User: The target is the transcriptional repressor NrdR, a bacterial regulator of ribonucleotide reductase genes. The binder is a 67-residue miniprotein.
Target sequence: MHCPFCRHPDSRVVDSRTTDDGTSIRRRRQCPDCSRRFTTVETCSLMVVKRSGVTEPFSRTKVINGVRKACQGRPVTEDALAQLGQRVEEAVRATGSAELTTHDVGLAILGPLQELDLVAYLRFASVYRAFDSLEDFEAAIAELREQTGPPAADDDDREGDVAGSQEDDRGSGGAAQAPEPAHAAD
Starting binder: SKEEVERLIKYLKRMLKSAKDEEIREIIKTLIKILKQVRDSNLPDDIIQEIIIIISLQVYFIEEYYQ

Predicted structure:
């Protein structure tokens, strides 16, 4: 590795330590030419292959940013988002693969997100549905509201409750791609 | 808001000009069509907001993972 100061093509390792999680090796290096010291971190390579064919390194930040959009208006803290991002990265690295598709990343998000917030999960899962019309969106939102409606704590009076949510029976948009029907209350 | 719907339509039109993948182009065209129907509708504001959130997620995935 070139020295970042004088670009000498080599350096000697003066100290190596594995990080606490065992996933990285931190090395202290010294340039034989300019005597300056610097630190390097070795990690396993993990690349994401986009639909265009372009590859890029896996980004925990992109995962968190996408999930944050799904959590708009939800009681989800930034700390919870950071923990989810770490959990997703650990899961995708545990596969041992050097490359993932964007679909693989999305699938790895769904489980942790479902545990974090059901509304955000259903919004995120909708990305994999084909929406051909406004009616498809209205049906998806009605499904989301039904699944996330009032707490089940008063099930014994459910039939007479604020049943003013909706009675949409529109066709199922994107049924071939949808993981499950979604109902919601906002 | 309907102002947000209009901004999202304009954003998607710009994305369409640069999009090369035919399937992605058709998705963008469909989203624009749907947003125009939302703009011209009398849908409740909470329904409009949910549609905006879901489409914004799809836009994010197109930009960060599909292109």
């Amino acid at each position: 590795m070139h020295c970042p100061f004088c670009r000498h093509p080599d350096s000697r390792v003066v100290d190596s330590r594995t990080t606490d999680d065992g996933t990285s090796i931190r090395r202290r290096r010294q340039c034989p030419d300019c005597s300056r010291r610097f630190t390097t971190v070795e990690t396993c390579s993990l690349m994401v292959v986009k639909r265009s064919g372009v590859t890029e390194p896996f980004s925990r930040t992109k995962v968190i940013n996408g999930v944050r959009k799904a959590c708009q208006g939800r009681p989800v803290t930034e700390d919870a988002l950071a923990q989810l991002g770490q959990r997703v990265e650990e899961a995708v690295r545990a596969t041992g693969s050097a490359e993932l598709t964007t679909h693989d990343v999305g699938l790895a998000i769904l489980g942790p997100l479902q545990e974090l917030d059901l509304v955000a999960y259903l919004r995120f899962a909708s990305v994999y549905r084909a929406f051909d019309s406004l009616e498809d969106f209205e049906a998806a939102i009605a499904e989301l509201r039904e699944q996330t409606g009032p707490p089940a704590a008063d099930d014994d009076d459910r039939e007479g409750d604020v049943a003013g949510s909706q009675e949409d029976d529109r066709g199922s948009g994107g049924a071939a791609q949808a993981p499950e029907p979604a109902h919601a209350a906002d | 808001s309907k102002e947000e719907v209009e901004r999202l339509i304009k954003y998607l039109k710009r994305m369409l000009k640069s999009a090369k993948d035919e399937e992605i182009r058709e998705i963008i065209k469909t989203l624009i069509k749907i947003l125009k129907q939302v703009r011209d509708s009398n849908l409740p504001d909470d329904i409009i907001q949910e549609i905006i959130i879901i489409i914004s997620l799809q836009v994010y995935f197109i930009e960060e993972y599909y292109q």
What does the site look like?

Expert: It is a greasy surface ringed by positive charge. Phe124, Val127, Leu134, Phe137 and Ile141 of the target form the oily part; Arg51, Lys62, Arg123 and Arg145 supply the charge. The binder covers it mostly with helix 3, from residue 46 onward, while helix 2, through the 20s and 30s, adds Leu31 and Ile34 against Phe137. Everything here, poses and binding effects alike, is estimated from computed models and has not been tested in the lab.

User: The first candidate is Q37L plus L57I. Gln37, in helix 2, only grazes the target's Leu134; Leu57, in helix 3, sits on Lys69, Ala70 and Arg123. Is binding preserved in this variant?

Expert: No, it's predicted to be reduced, so the starting design remains the incumbent. Leu37 still only grazes Leu134. Ile57 keeps its old neighbors and even reaches Phe124 and Val127, so the contacts don't explain the loss.

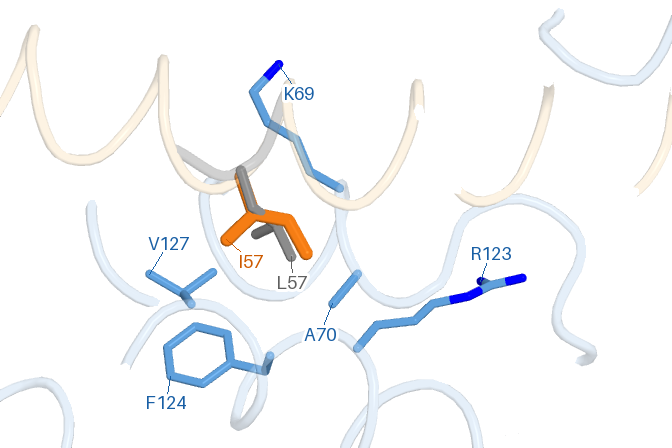
Close-up of L57I, with the old side chain gray, the new one orange, and the target's Lys69, Ala70, Arg123, Phe124 and Val127 blue. The close-ups each come from a single predicted structure, whose polar contacts are dashed; the text goes by what most predictions agree on, which may be fewer bonds.

User: Next, I27E plus Y65W. Ile27, in helix 2, has no steady target contact. Tyr65, near the end of helix 3, touches Val48, Lys62 and Thr102, and its backbone hydrogen-bonds with that of Arg51. If both were adopted, would they be worth keeping?

Expert: Yes, binding is predicted to improve with them, and both carry forward. Glu27 forms a salt bridge with the target's Arg51, replacing the one from the binder's Glu23. Trp65 keeps the backbone pairing and adds Val105. A negative charge facing Arg51 and a larger aromatic surface plausibly both suit the site, but the pair can't be separated.

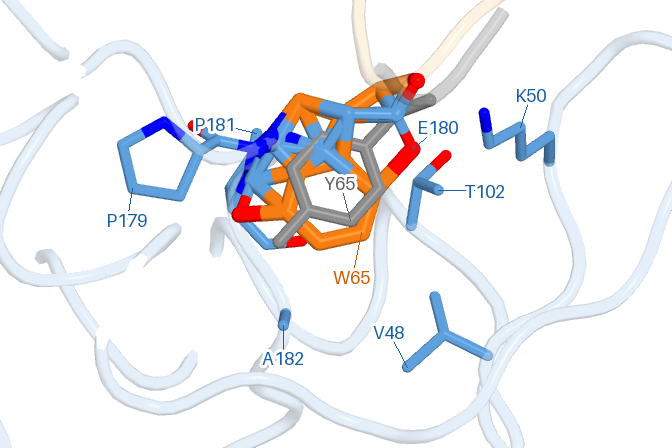
Close-up of Y65W beside the target's Val48, Lys50 and Thr102.

User: On that incumbent, I24R plus Y60H. Ile24, in helix 2, brushes Arg51. Tyr60, in helix 3, uses its side chain to hydrogen-bond to the backbone of Lys62 and lies on Gly66 and Lys69. Does this damage binding?

Expert: It does; binding is predicted to suffer, and the incumbent stays. His60 loses the hydrogen bond, though it still rests on Asn65 and Lys69. Arg24 only brushes Arg51, a residue of its own charge. Either change may contribute; the pose also shifts, and Glu64 loses its salt bridge with Lys62.

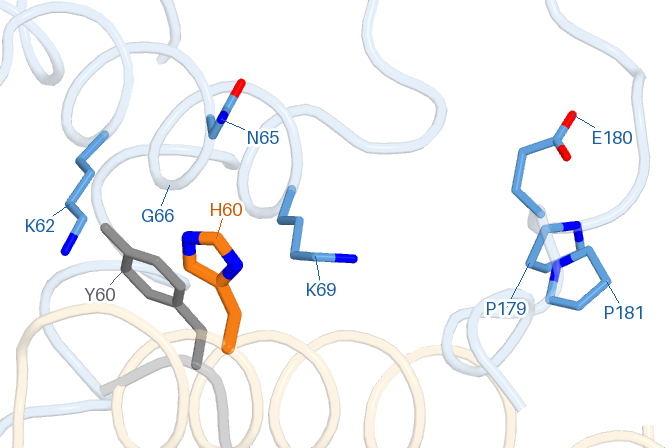
Close-up of Y60H beside the target's Lys62, Asn65, Gly66 and Lys69.

User: Now V38A, I51L, I54M and Q58R together. Val38, in helix 2, grazes Leu134. The others are in helix 3: Ile51 lies on Phe137 and Ile141, Ile54 on Phe137, and Gln58 on Val127. Does the binder bind better with these?

Expert: Yes, better, by prediction, and all four join the incumbent. Arg58 hydrogen-bonds to the backbone of Ser126 and Arg129 while lying along Val127, Phe131 and Phe137. Met54 spans Phe137 and Ile141, Leu51 covers Leu134 and Phe137, and Ala38 now rests on Leu134. Arg58's long side chain, part greasy and part polar, is a likely contributor, but nothing here isolates it.

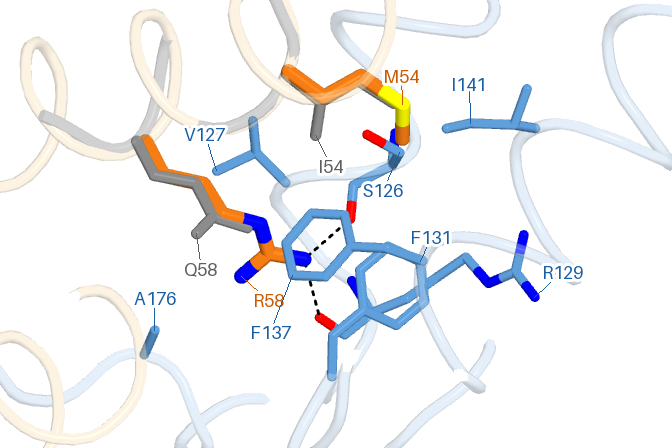
Close-up of Q58R and I54M beside the target's Ser126, Val127, Arg129, Phe131, Phe137 and Ile141.

User: Then E27I, E50I, I55D and L57F. Glu27 now only grazes Arg51. In helix 3, Glu50 salt-bridges Arg123 and touches Ile141, Ile55 sits on Phe137, and Leu57 covers Ala70, Arg123, Phe124 and Val127. Is binding preserved?

Expert: No, it's predicted to be greatly reduced, and the incumbent stands. The model no longer places this binder reliably, so there are no new contacts to interpret. A charged Asp55 in place of a greasy residue facing Phe137 is one plausible cause among the four mutations.

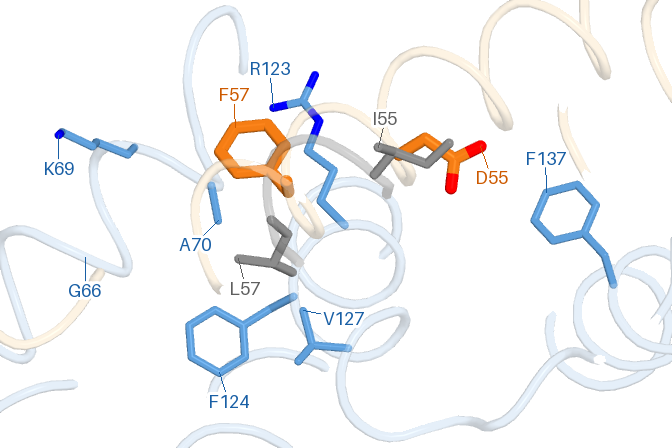
Close-up of L57F and I55D beside the target's Ala70, Arg123, Phe124, Val127 and Phe137.

User: Next, Y11H, R58Y, E64N and W65F. Tyr11, in helix 1, has no steady target contact. Arg58 has the contacts you described. Glu64 salt-bridges Lys62, and its backbone hydrogen-bonds to Lys50 and Lys62. Trp65 covers Thr102, Val105 and Ile109. Would this set be worth keeping?

Expert: No, binding is expected to decline with it, so the incumbent holds. Tyr58 merely grazes Val127, Asn64 has no charge to offer Lys62, and Phe65 no longer reaches Val105 or Ile109. The lost polar and aromatic contacts fit the decline, though their shares are unknown. His11 still touches nothing steadily.

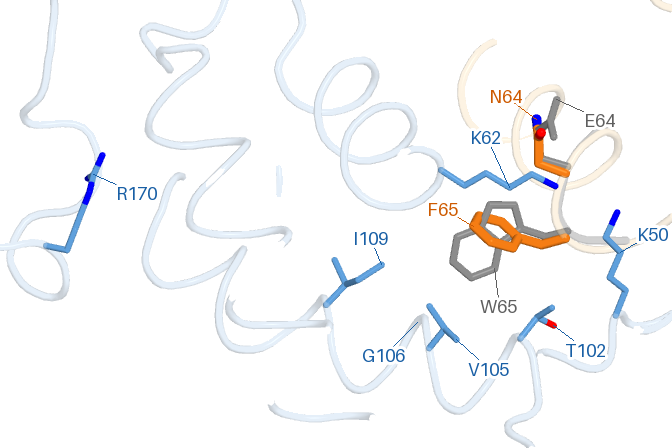
Close-up of W65F and E64N beside the target's Lys50, Lys62, Thr102, Val105 and Ile109.

User: A smaller set: R58M plus E64Y, replacing that same arginine and the glutamate that salt-bridges Lys62. Does it damage binding?

Expert: It does; the prediction is weaker binding, and nothing is carried forward. Met58 still covers Val127, Phe131 and Phe137 but cannot hydrogen-bond to the Ser126 and Arg129 backbone. Tyr64 keeps its own backbone hydrogen bonds and loses the salt bridge. The missing polar contacts are a reasonable explanation, since the greasy ones at 58 survive.

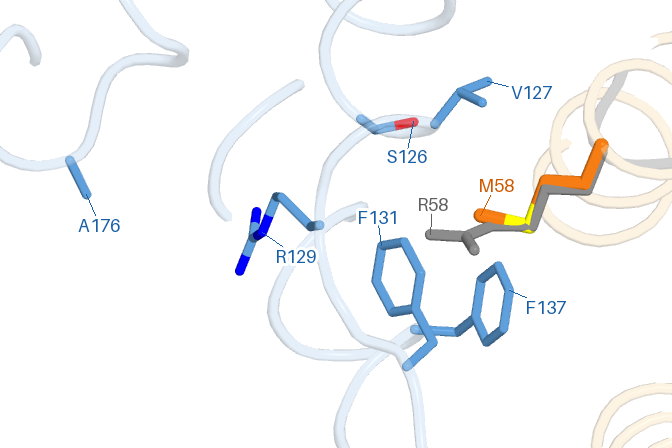
Close-up of R58M beside the target's Ser126, Val127, Arg129, Phe131 and Phe137.

User: Then Y11H, D46Y, R58K and E64M. Asp46, at the start of helix 3, salt-bridges Arg145 and also hydrogen-bonds to it through its backbone. Positions 11, 58 and 64 are as before. Does the binder bind better?

Expert: No, worse, according to the model, and the incumbent remains. Lys58 still hydrogen-bonds to backbone, at Val127 and Arg129, but loses Phe137. Tyr46 lies against Arg145 and Met64 against Lys62, both without a salt bridge. Giving up two acids that face basic residues probably hurts.

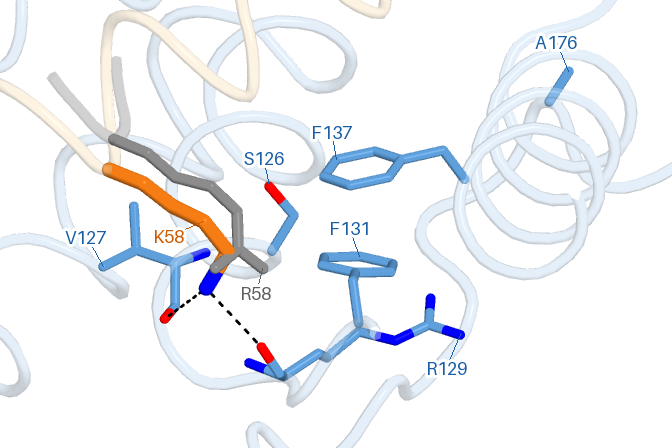
Close-up of R58K beside the target's Ser126, Val127, Arg129, Phe131 and Phe137.

User: Next, I34V plus V59T. Ile34, in helix 2, sits on Ser133, Leu134 and Phe137; Val59, in helix 3, has no steady target contact. Is binding preserved?

Expert: Preserved and improved, by prediction; both mutations enter the incumbent. Val34 keeps all the same neighbors, Thr59 still touches nothing steadily, and Ala38 even loses Leu134. The contacts don't explain the gain.

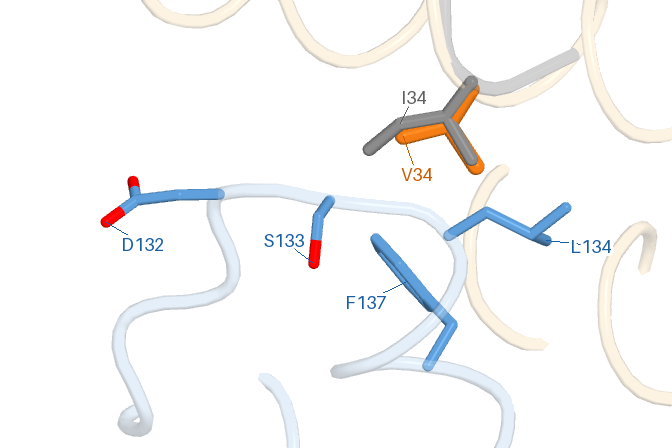
Close-up of I34V beside the target's Asp132, Ser133, Leu134 and Phe137.

User: Now L43R, E50L, I53R and F61L. Leu43, in the loop before helix 3, touches Leu134 and Glu138. Glu50 salt-bridges Arg123. Ile53 sits on Gln72 and Arg123, and Phe61 on Phe124, Val127 and Tyr128. Would these be worth adopting?

Expert: No, binding is predicted to fall sharply, and the incumbent stays. Arg43 does gain a salt bridge with Glu138. Against that, Leu50 drops the one with Arg123, Arg53 brings a like charge near that same arginine, and Leu61 keeps only Val127. Charge repulsion and a lost aromatic ring both fit the result.

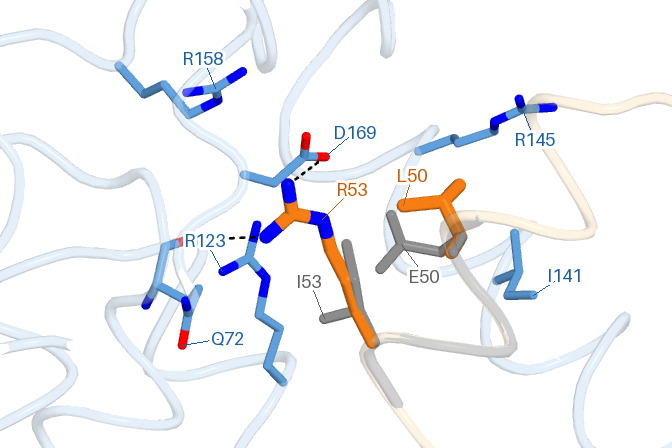
Close-up of I53R and E50L beside the target's Gln72, Arg123 and Ile141.

User: Then T30S, Q49V, R58Q and Q67R. Thr30, in helix 2, sits on Asp132. Gln49, in helix 3, grazes Gln72, and Gln67, in the tail, grazes Lys50 and Ser52. Arg58 is as before. Does this damage binding?

Expert: It does; binding is predicted to suffer badly, so none is kept. Gln58 retains Val127 and Phe137 but not the backbone hydrogen bonds. Arg67 lands near Arg51, a like charge, and Ser30 barely reaches Asp132. Val49 has no steady contact. The first two changes look the most costly, which remains an inference.

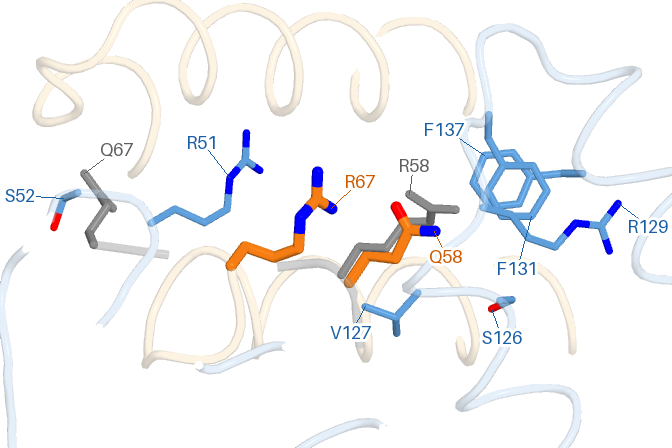
Close-up of R58Q and Q67R beside the target's Arg51, Ser52, Ser126, Val127, Arg129 and Phe137.

User: Next, I47M, I55V, Y60I and E64A, all in helix 3. Ile47 sits on Ile141 and Ile55 on Phe137. Tyr60 hydrogen-bonds to the Lys62 backbone, and Glu64 salt-bridges Lys62. Does the binder bind better?

Expert: No, worse, in the prediction, and the incumbent is unchanged. Met47 adds Glu138 and Val55 keeps Phe137, but Ile60 holds only Lys69 and Ala64 just grazes its surroundings. Losing the polar links to Lys62 from both residues is the likeliest reason.

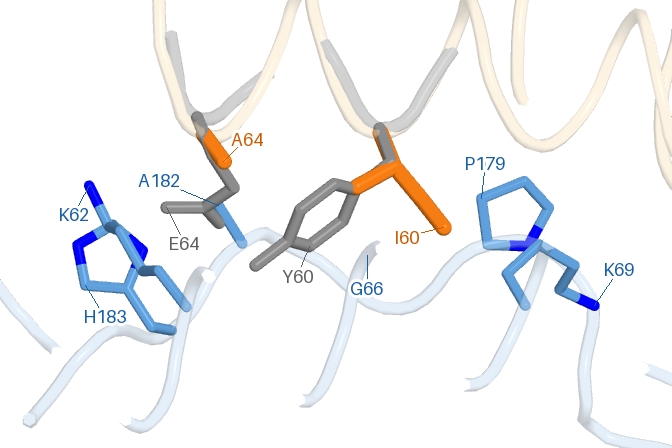
Close-up of E64A and Y60I beside the target's Lys62, Gly66 and Lys69.

User: A pair now: R58K plus F61L, at the arginine on the Ser126 to Arg129 stretch and the phenylalanine on Phe124, Val127 and Tyr128. Is binding preserved?

Expert: No, the model has it greatly reduced, and the incumbent stays. Lys58 touches only Val127, including a hydrogen bond to its backbone, and Leu61 barely reaches that residue. Losing the aromatic ring at 61 fits the drop, though Lys58 may share the blame.

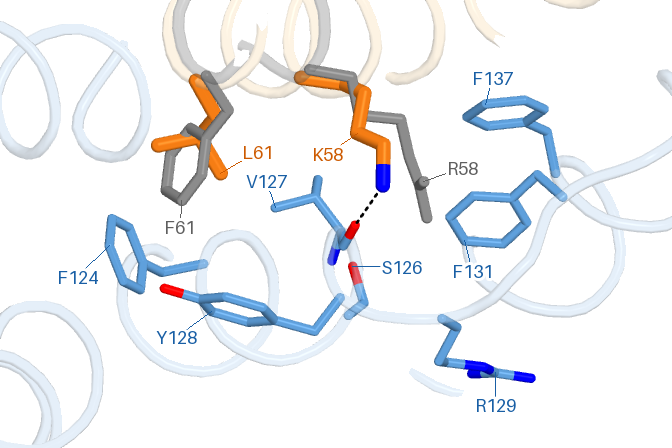
Close-up of R58K and F61L beside the target's Phe124, Ser126, Val127, Tyr128, Arg129, Phe131 and Phe137.

User: Next, K33Q, Q37I, L43Y and I53L. Lys33, in helix 2, grazes Asp132; Gln37 now rests on Leu134. Leu43 touches Leu134 and Glu138, and Ile53 touches Gln72 and Arg123. Would these be worth keeping?

Expert: No, binding is predicted to decline with them, and the incumbent holds. Tyr43 adds a hydrogen bond to Glu138 and Ile37 keeps Leu134, but Leu53 loses Arg123 and Gln33 loses its light touch on Asp132. Those losses are small, so the contacts explain the result only weakly.

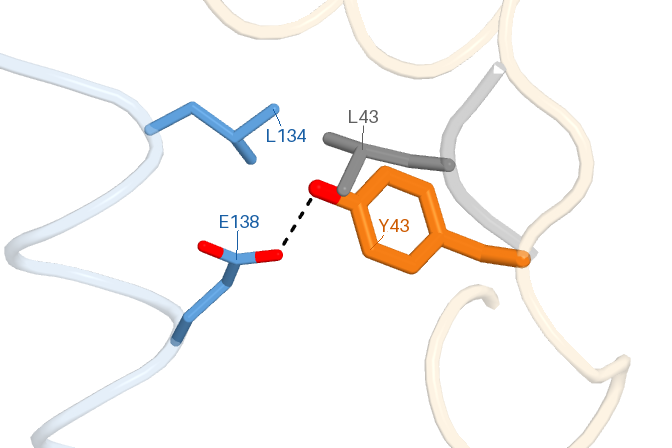
Close-up of L43Y beside the target's Leu134 and Glu138.

User: And M54W plus W65D? Met54 spans Phe137 and Ile141; Trp65 covers Thr102, Val105 and Ile109. Does this damage binding?

Expert: It does; binding is predicted to suffer, and the incumbent is kept. Trp54 spreads widely, from Arg123 to Leu144. Asp65 hydrogen-bonds to the Arg51 backbone but leaves Val105 and Ile109. Swapping a large aromatic for a small charged residue on that greasy patch probably outweighs the added contacts at 54.

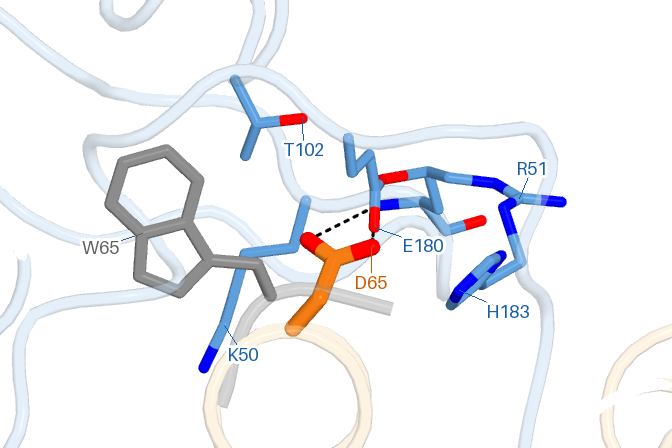
Close-up of W65D beside the target's Lys50, Arg51 and Thr102.

User: Which design is best overall, then?

Expert: The incumbent that came out of I34V plus V59T, predicted to bind far better than the start. It combines I27E, I34V, V38A, I51L, I54M, Q58R, V59T and Y65W.
Best design: SKEEVERLIKYLKRMLKSAKDEEIREEIKTLIKVLKQARDSNLPDDIIQELIIMISLRTYFIEEWYQ

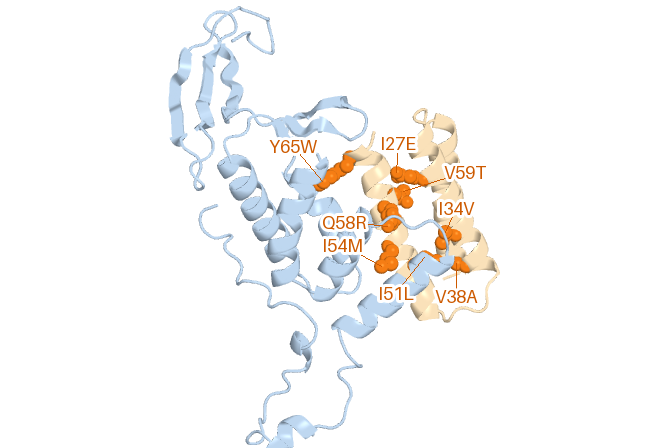
The whole final complex, with the target pale blue, the binder pale orange, and the side chains that differ from the start shown as orange spheres.

User: So what does this target want from a binder?

Expert: The predictions favor a greasy helix 3 with charged and polar residues placed to meet the basic rim. Every candidate combined mutations, so these lessons are tentative.

For the greasy core, they favor Leu51, Met54, Ile55 and Leu57 against the surface from Phe124 to Ile141, with Leu31 and Val34 supporting from helix 2. Position 61 favors Phe: Leu appeared there twice, each time in a sharply weaker candidate. Position 65 favors Trp, since Phe and Asp both came with losses.

For the rim, they favor acids: Glu27 toward Arg51, Asp46 toward Arg145, Glu50 toward Arg123 and Glu64 toward Lys62. Tyr60 suits the Lys62 backbone, where His and Ile both came with losses. Arg58 pairs greasy contact with backbone hydrogen bonds; Tyr, Met, Lys and Gln all appeared there in weaker candidates.

What to avoid, on these predictions, is positive charge near Arg51 or Arg123, a charge facing Phe137, and trading away the acids. Extra contacts alone are a poor guide: Ile57 and Trp54 both gained some in candidates predicted to bind worse.